Designing a minibinder for a jujube replication protein A domain

The surface this binder covers is a sheet of strands bearing tyrosines, isoleucines and charged side chains, bordered by a serine-rich loop and short helices. It belongs to the Ziziphus jujuba protein annotated as replication protein A 70 kDa DNA-binding subunit B/D first OB fold domain-containing protein. The binder has 78 residues and four helices.

Target sequence: MVREVKLIKDIQAQQRGWTVKVVIIEKAMPRVSKSSPNKYQRLILADEEGNKIQATIYGGDIHIFRDTLIIGKNYYISNAWVKEIGAQYQIVQNNLQWTINGRTIVEEVTGDSEIIVPAVYNFVPFSRLHTYIDSLSHVDTT

Starting binder: SPEDEEAEKEMFEEVAKALKVFDKLMEKNPGKVPPSIKKRLRRRIALGDDAAVEEFAENFDEEMADEFMKLIMKALSQ

Predicted structure:
């Protein structure tokens, strides 16, 4: 299989025909909008250089990806929709967002070349941080 | 799709309102929340993590968490 793998930073708005290797950093629970029955699920992804991007799955496509895109695992992602977003909507250092939909190809990466998973302390829930502090010496969470 | 575009607009409007309230609350209470914790809370609020408010109240300042909830509910009802 011949595959050109790009970095998140190399993908431009509305660009097609790309593949990026990512690790799943965050996968929020699905939510229903407060103003309509519309559903969405937000994610944060990172590549092997640490570039991050926010991504969203809408409506019925949420079910398609229910059992994949697992936090900490690595995937080749192709054919997500790429769009600019305003600064007020950016939650990572990136002015683009991805929409993951039924046309998006997601393939789990097995074996080598894993993206470094962020340190455990970056993923510790806020309520559990106090427990770690009590049982450990000082922990820097920056 | 038109439904996805509508959902996206609604999501971003809700996130923007929540973040604006959070940012204003942080400005009114300088030094109350460490910068790294503020960044993490902001991200969780933007992701729609309902537990972020509970964690705020449990770990730092219940009065600030109560004020945040009231302001968010007010902003979203407009």
């Amino acid at each position: 299989m011949v595959r050109e793998v790009k970095l998140i930073k190399d993908i431009q708005a509305q660009q097609r025909g790309w593949t990026v290797k990512v690790v799943i950093i965050e996968k929020a629970m699905p939510r229903v909008s407060k103003s309509s029955p519309n559903k969405y699920q937000r994610l944060i992804l990172a590549d092997e250089e640490g570039n991050k991007i926010q991504a969203t799955i809408y409506g019925g496509d949420i079910h398609i990806f229910r059992d994949t895109l697992i936090i900490g695992k690595n995937y080749y992602i192709s054919n997500a929709w790429v769009k600019e977003i305003g600064a007020q909507y950016q939650i990572v250092q990136n002015n683009l967002q991805w929409t993951i939909n039924g046309r998006t190809i997601v393939e789990e990466v097995t074996g080598d070349s894993e993206i470094i998973v962020p340190a455990v302390y970056n993923f510790v829930p806020f309520s559990r941080l106090h427990t770690y502090i009590d049982s450990l010496s000082h922990v820097d969470t920056t | 799709s038109p439904e996805d575009e509508e959902a996206e607009k609604e999501m971003f409007e809700e996130v923007a309102k929540a973040l604006k309230v959070f940012d204003k609350l942080m400005e009114k209470n300088p030094g109350k929340v460490p910068p790294s914790i503020k960044k993490r809370l902001r991200r969780r609020i933007a992701l729609g993590d309902d537990a972020a408010v509970e964690e705020f109240a449990e770990n730092f300042d219940e009065e600030m968490a109560d004020e945040f909830m009231k302001l968010i509910m007010k902003a979203l009802s407009q």

All structures and binding effects here are computed, and only experiments could confirm them. Each variant is compared with the parent, the best design so far, and every replacement is in the binder.

1. What does F12M+E14N do in the first helix? Predicted affinity falls sharply, and the binder can no longer be placed with confidence. In the parent, F12 rests against target I85, Y89 and Q97, while E14 hydrogen-bonds to target S33, Y40 and the K34 backbone. Losing the ring, or shortening and neutralizing the acid, could each be responsible.

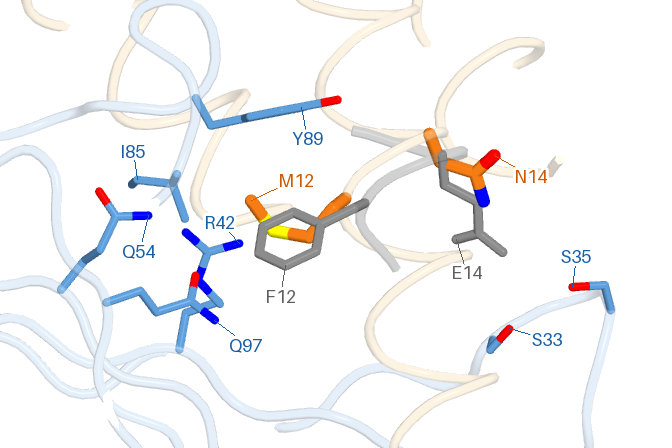
F12M+E14N near target S33, I85, Y89 and Q97, with old side chains gray, new ones orange and target residues blue. Each close-up shows one of several predicted models, with close polar atoms joined by dashes; the text counts only contacts that most of the models share.

2. How about E55A+N59E, in the third helix? Predicted affinity holds level. Neither original residue has a lasting contact with the target. The pose shifts and E59 meets target F126, but this brings no net benefit, and the starting design remains the parent.

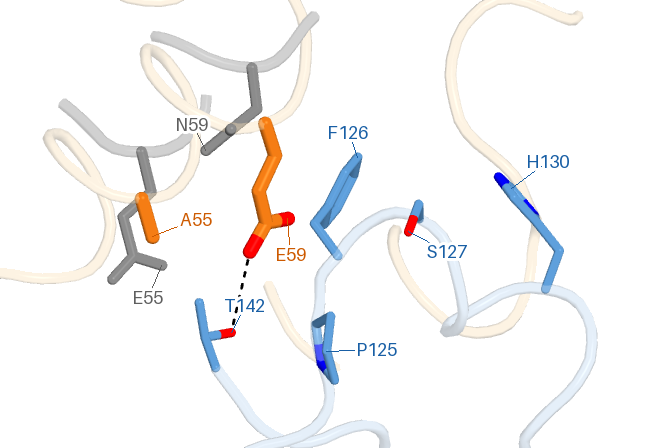
E55A+N59E with target P125, F126 and S127.

3. Suppose one side chain grows and another disappears, in V15Y+A46G? Predicted affinity falls. V15 only grazes target R42, whereas Y15 lies against target R31 and Y40 and hydrogen-bonds to both. G46 keeps the backbone hydrogen bond to target R42 but loses alanine's contact with target I91. The pose shifts, parting binder A7 from target Y58 and binder E10 from target S36, so the ring may gain its contacts at its neighbors' expense.

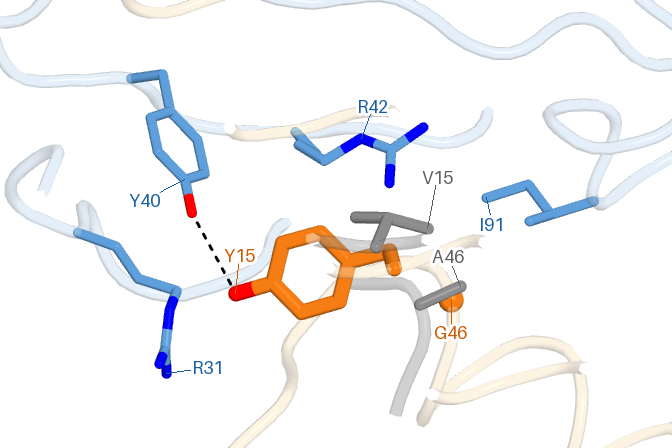
V15Y+A46G with target R31, Y40, R42 and I91.

4. And if the glycine has a different partner, in E3D+A46G? Predicted affinity rises, and this variant becomes the parent. D3, like E3, just brushes target N38, and G46 again keeps its backbone bond while giving up target I91. In the shifted pose, binder E8 hydrogen-bonds to target Y58 and binder R42 to the backbone of target Q90, though binder E10 loses its bond to target N38. Better seating may explain the gain, but neither replacement can be credited alone.

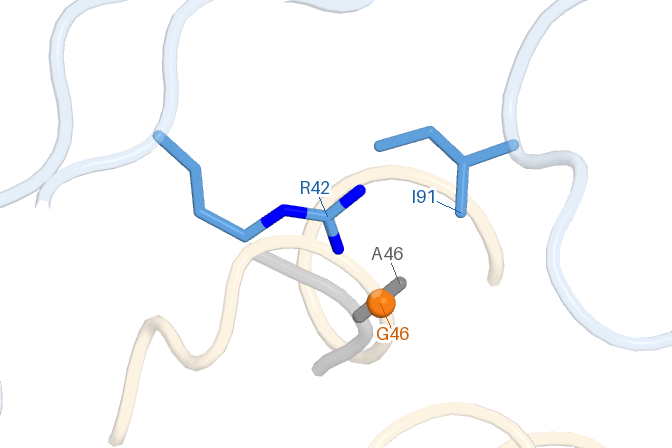
A46G with target R42 and I91.

5. What follows from M11E, in the first helix? Predicted affinity falls steeply, leaving no reliable pose. M11 lies among target Y40, R42, T56 and Y58, where a flexible, nonpolar chain can fit against rings and the arginine's stem. A carboxylate there would probably have to shed its water, a cost that the nearby positive charge apparently does not repay.

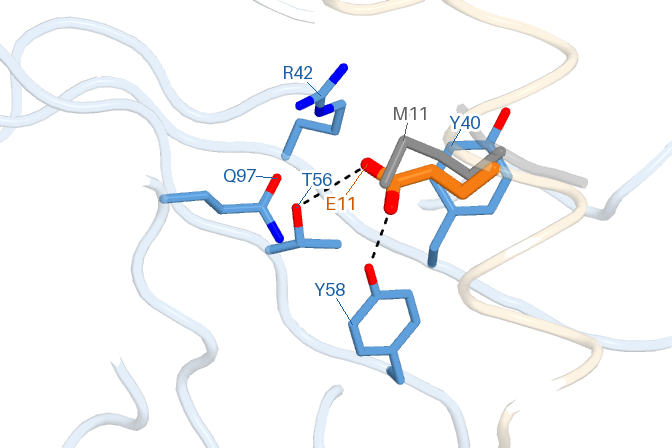
M11E with target Y40, R42, T56 and Y58.

6. Where does F12A+L19M take us? To a large fall in predicted affinity, with no trustworthy placement. F12 covers target I85 and Y89, while L19 only skims target Q88, Q90 and I91. Alanine is too short to fill the ring's space, which makes it the likelier cause, although L19M may contribute.

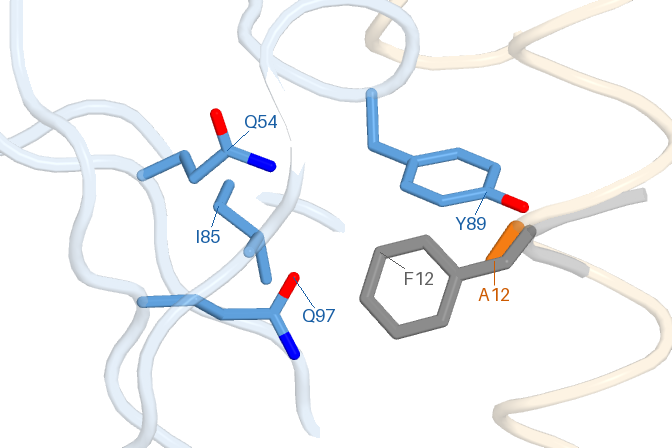
F12A with target I85, Y89 and Q97.

7. What comes of V15T, a change of chemistry at similar size? Predicted affinity rises, and the replacement joins E3D+A46G in the new parent. Valine makes only glancing contact with target R42 and Y89. Threonine hydrogen-bonds to that arginine and settles against target Y89 and I91, so its hydroxyl and methyl seem to suit this mixed site without tyrosine's bulk. The pose also shifts: binder D3 engages target S36 and P37, and binder D4 bonds to target N38, while binder A7 loses its contacts.

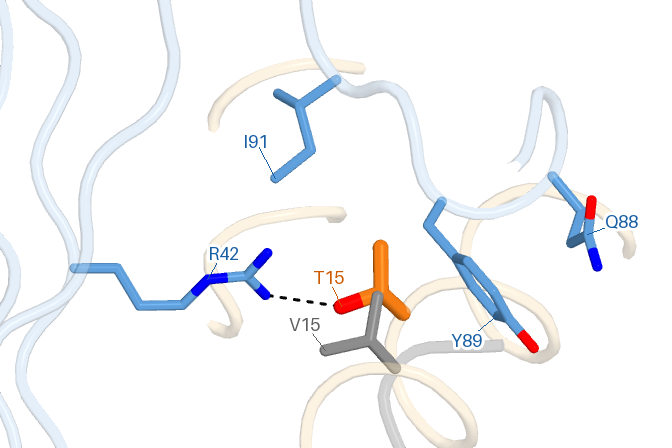
V15T with target R42, Y89 and I91.

8. What about adding a charge to the third helix with A51E? Predicted affinity is essentially unchanged, and the parent stays. Neither alanine nor glutamate keeps in touch with the target, so the charge presumably sits in water.

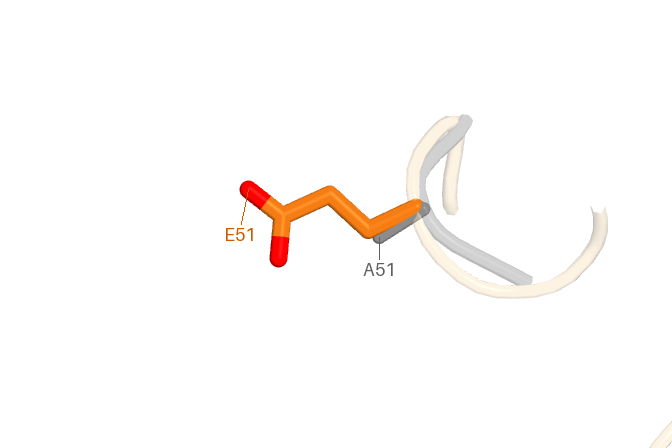
A51E, with no target residue close enough to draw.

9. How does F12L fare? Predicted affinity stays about the same, so F12 is kept. Leucine holds on to target Y89 but lets go of target I85 and Q97. Meanwhile, binder E13 gains a hydrogen bond to that tyrosine, and binder D50 loses its salt bridge to target R31. An aromatic ring is therefore not essential in the model, and a bulky, branched hydrophobe seems enough.

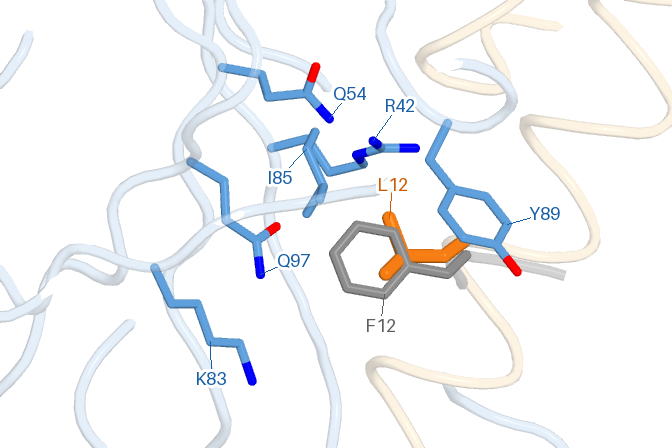
F12L with target I85, Y89 and Q97.

10. What happens when R44A+D49N removes two opposite charges? Predicted affinity hardly moves. R44 is only marginally in contact with target E26 and F126, and alanine still grazes E26. Unlike D49, which has no steady partner, N49 hydrogen-bonds to target E26 and touches target A28. The binder's second helix gains contacts too, but binder E14 loses a salt bridge to target R31, perhaps offsetting them. The parent stands.

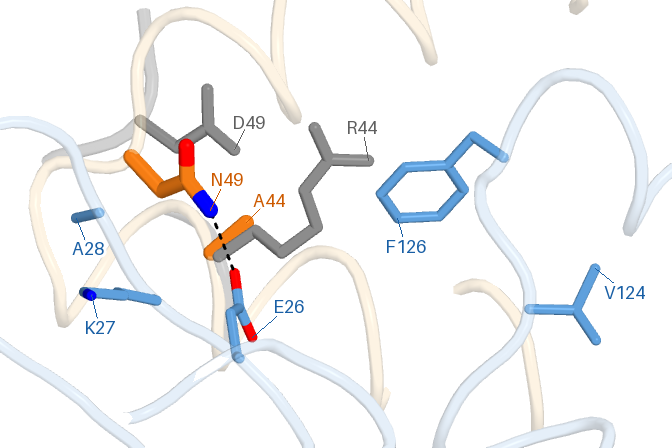
R44A+D49N with target E26, A28 and F126.

11. And D49N+I72L, pairing the same loop replacement with one in the fourth helix? Predicted affinity is level, and neither is kept. N49 now only brushes target E26, and position 72 has no lasting target contact with either side chain. Binder R44 forms a salt bridge with target E26 while binder D50 loses its own with target R31, which may be an even trade.

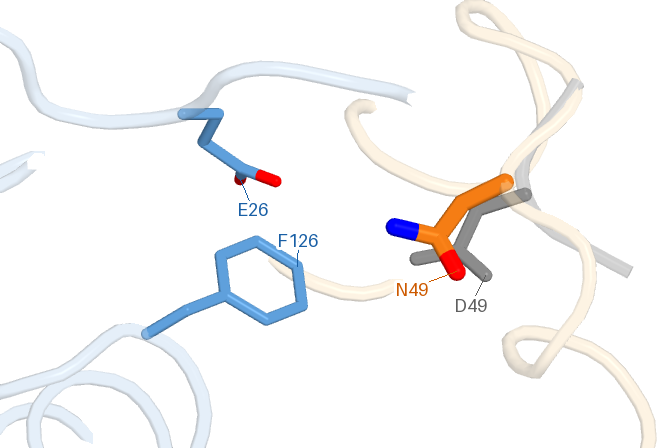
D49N with target E26 and F126.

12. What if two side chains shrink, in E6A+I45V? There is no clear change in predicted affinity, so the parent remains. E6 hydrogen-bonds to target S35 through its backbone, and A6 simply rests against that serine. Position 45 stays off the interface. Neither original side chain appears to contribute much.

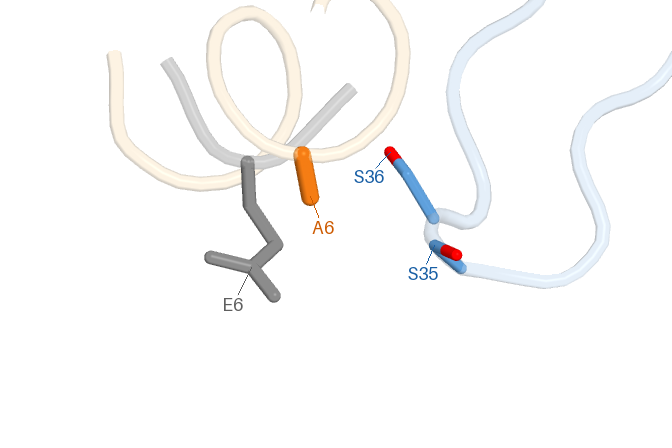
E6A with target S35 and S36.

13. How does D49N+M73E compare with the parent? Predicted affinity is much the same, and the variant is set aside. N49 hydrogen-bonds to target E26, binder R44 forms a salt bridge with it, and position 73 makes no steady target contact before or after. In all three pairings, then, D49N draws closer to this glutamate without a net gain.

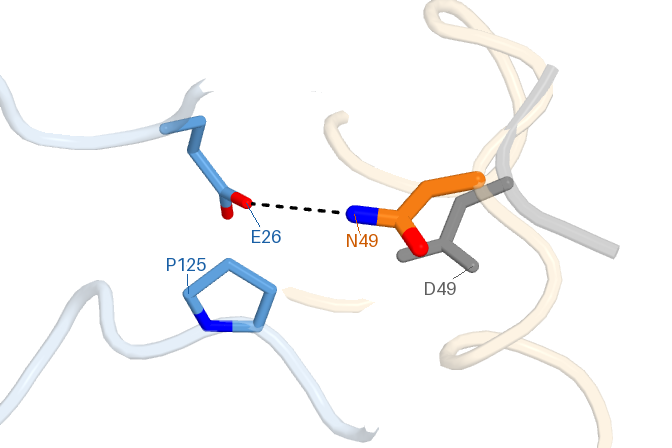
D49N with target E26 and P125.

14. What should we expect of R40F+A52M, in the second and third helices? Predicted affinity falls a long way. Binder R40 lies along target F126 and L129, but phenylalanine holds neither, and position 52 has no steady target contact in either form. The pose shifts, and binder D3 and D4 lose their hold on target S36, P37 and N38. Arginine's reach and flexibility may matter more than added hydrophobicity, or methionine may disturb the binder's own packing.

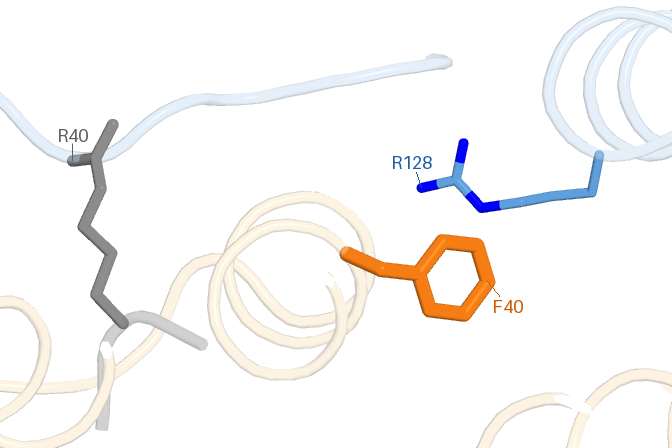
R40F near target R128, with the old binder laid onto the new pose.

15. What do two glutamates do together, in A51E+N59E? They leave predicted affinity about where it is. In this parent N59 already touches target F126, and E59 extends that contact to target S127, with a hydrogen bond to its backbone. E51 again has no partner, and binder D50 loses its salt bridge to target R31, possibly cancelling any benefit. The parent is retained.

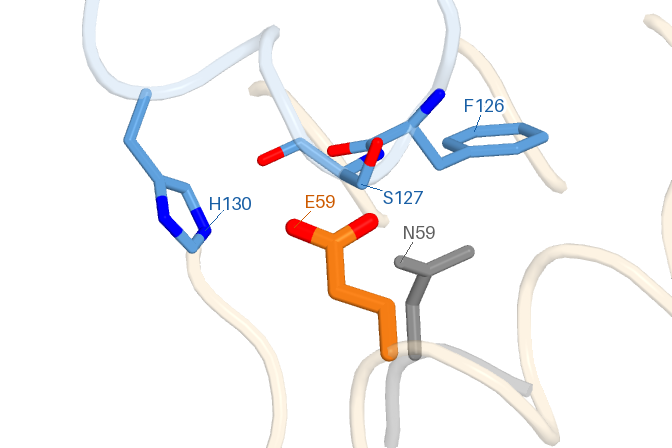
N59E with target F126, S127 and H130.

16. What is the effect of reversing a charge with E8K? Predicted affinity falls heavily, and the model finds no dependable pose. E8 forms a salt bridge with target K83, hydrogen-bonds to target Y58 and Q97, and lies against the tyrosine. Lysine cannot accept hydrogen bonds through its side chain and would face a like charge, which plausibly explains the loss.

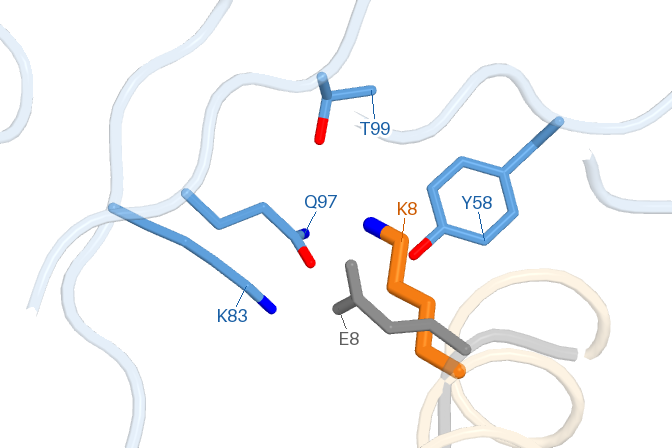
E8K with target Y58, K83 and Q97.

17. How does the first helix respond to E10H+A16V? Predicted affinity falls. E10 hydrogen-bonds to target S33 and S35 and to the backbone of target K34 and S35, while histidine stays against the loop without any of those bonds. V16 touches target Q88 and Y89 as alanine does, but binder T15 loses contact with that tyrosine. The missing loop bonds are the likelier cause, though crowding by valine is possible.

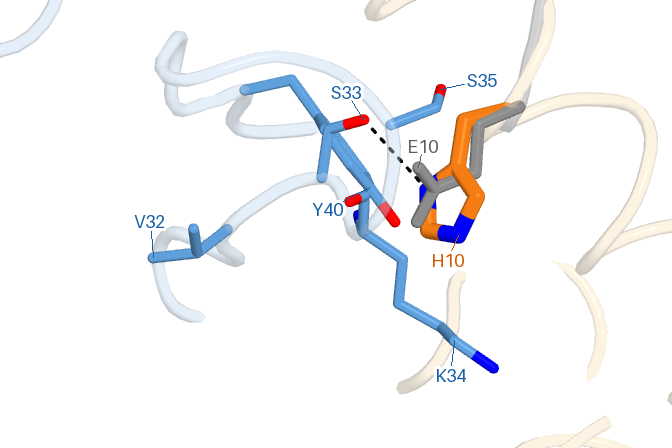
E10H with target S33, K34 and S35.

18. What happens when L19A+L76Q replaces two leucines? Predicted affinity falls, and the parent is unchanged. L19 lightly touches target Q88 and Q90, L76 lightly touches target K34, and neither replacement keeps a steady contact. Such faint contacts explain the result poorly. The leucines may instead help hold the binder's helices together.

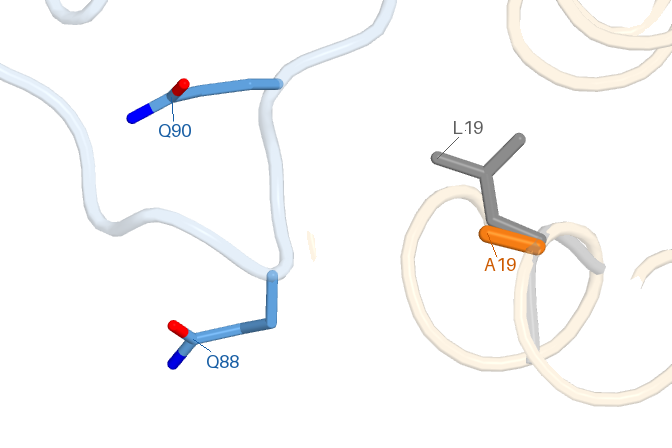
L19A with target Q88 and Q90.

The best design overall is variant 7, which carries E3D+V15T+A46G. Its predicted affinity is far above that of the starting binder, and its interface is modelled with confidence.

Final binder: SPDDEEAEKEMFEETAKALKVFDKLMEKNPGKVPPSIKKRLRRRIGLGDDAAVEEFAENFDEEMADEFMKLIMKALSQ

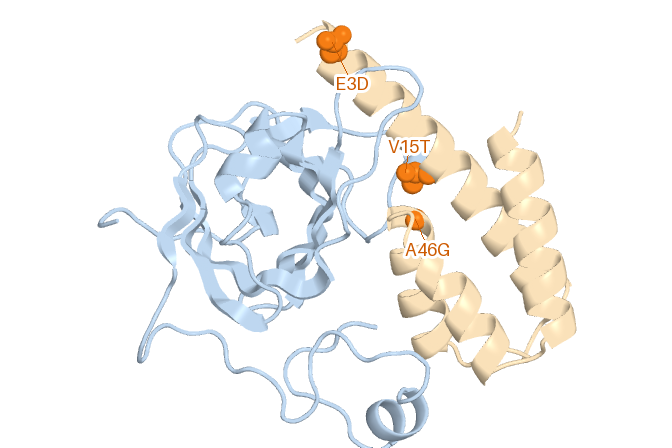
The final complex, with the target pale blue, the binder pale orange and side chains that differ from the start as orange spheres.

So what does this target want? The predictions favor a first helix that matches each patch it crosses. Position 8 wants an acid for target K83, Y58 and Q97, and position 11 a nonpolar chain between target Y40, R42 and T56. Position 12 suits phenylalanine or leucine against target Y89, and position 15 a compact threonine that bonds to target R42 beside I91. These single replacements give the firmest evidence.

Paired replacements suggest keeping glutamate at 10 for the target's serine loop, glutamate at 14 near target R31, arginine at 40 along target F126 and L129, and the leucines at 19 and 76. D3 and G46 are favored as a pair. Binder R43 and L47 also cover target E26, I44 and I91, and D50 pairs with target R31, though none of these positions is varied.

The predictions argue against a positive charge at 8 or an acid at 11 and, less firmly, against alanine at 12 or a large ring at 15 or 40. Extra hydrogen bonds at the rim, from positions 49 and 59, bring no clear gain in predicted affinity, so judge each new contact together with what the rest of the interface gives up.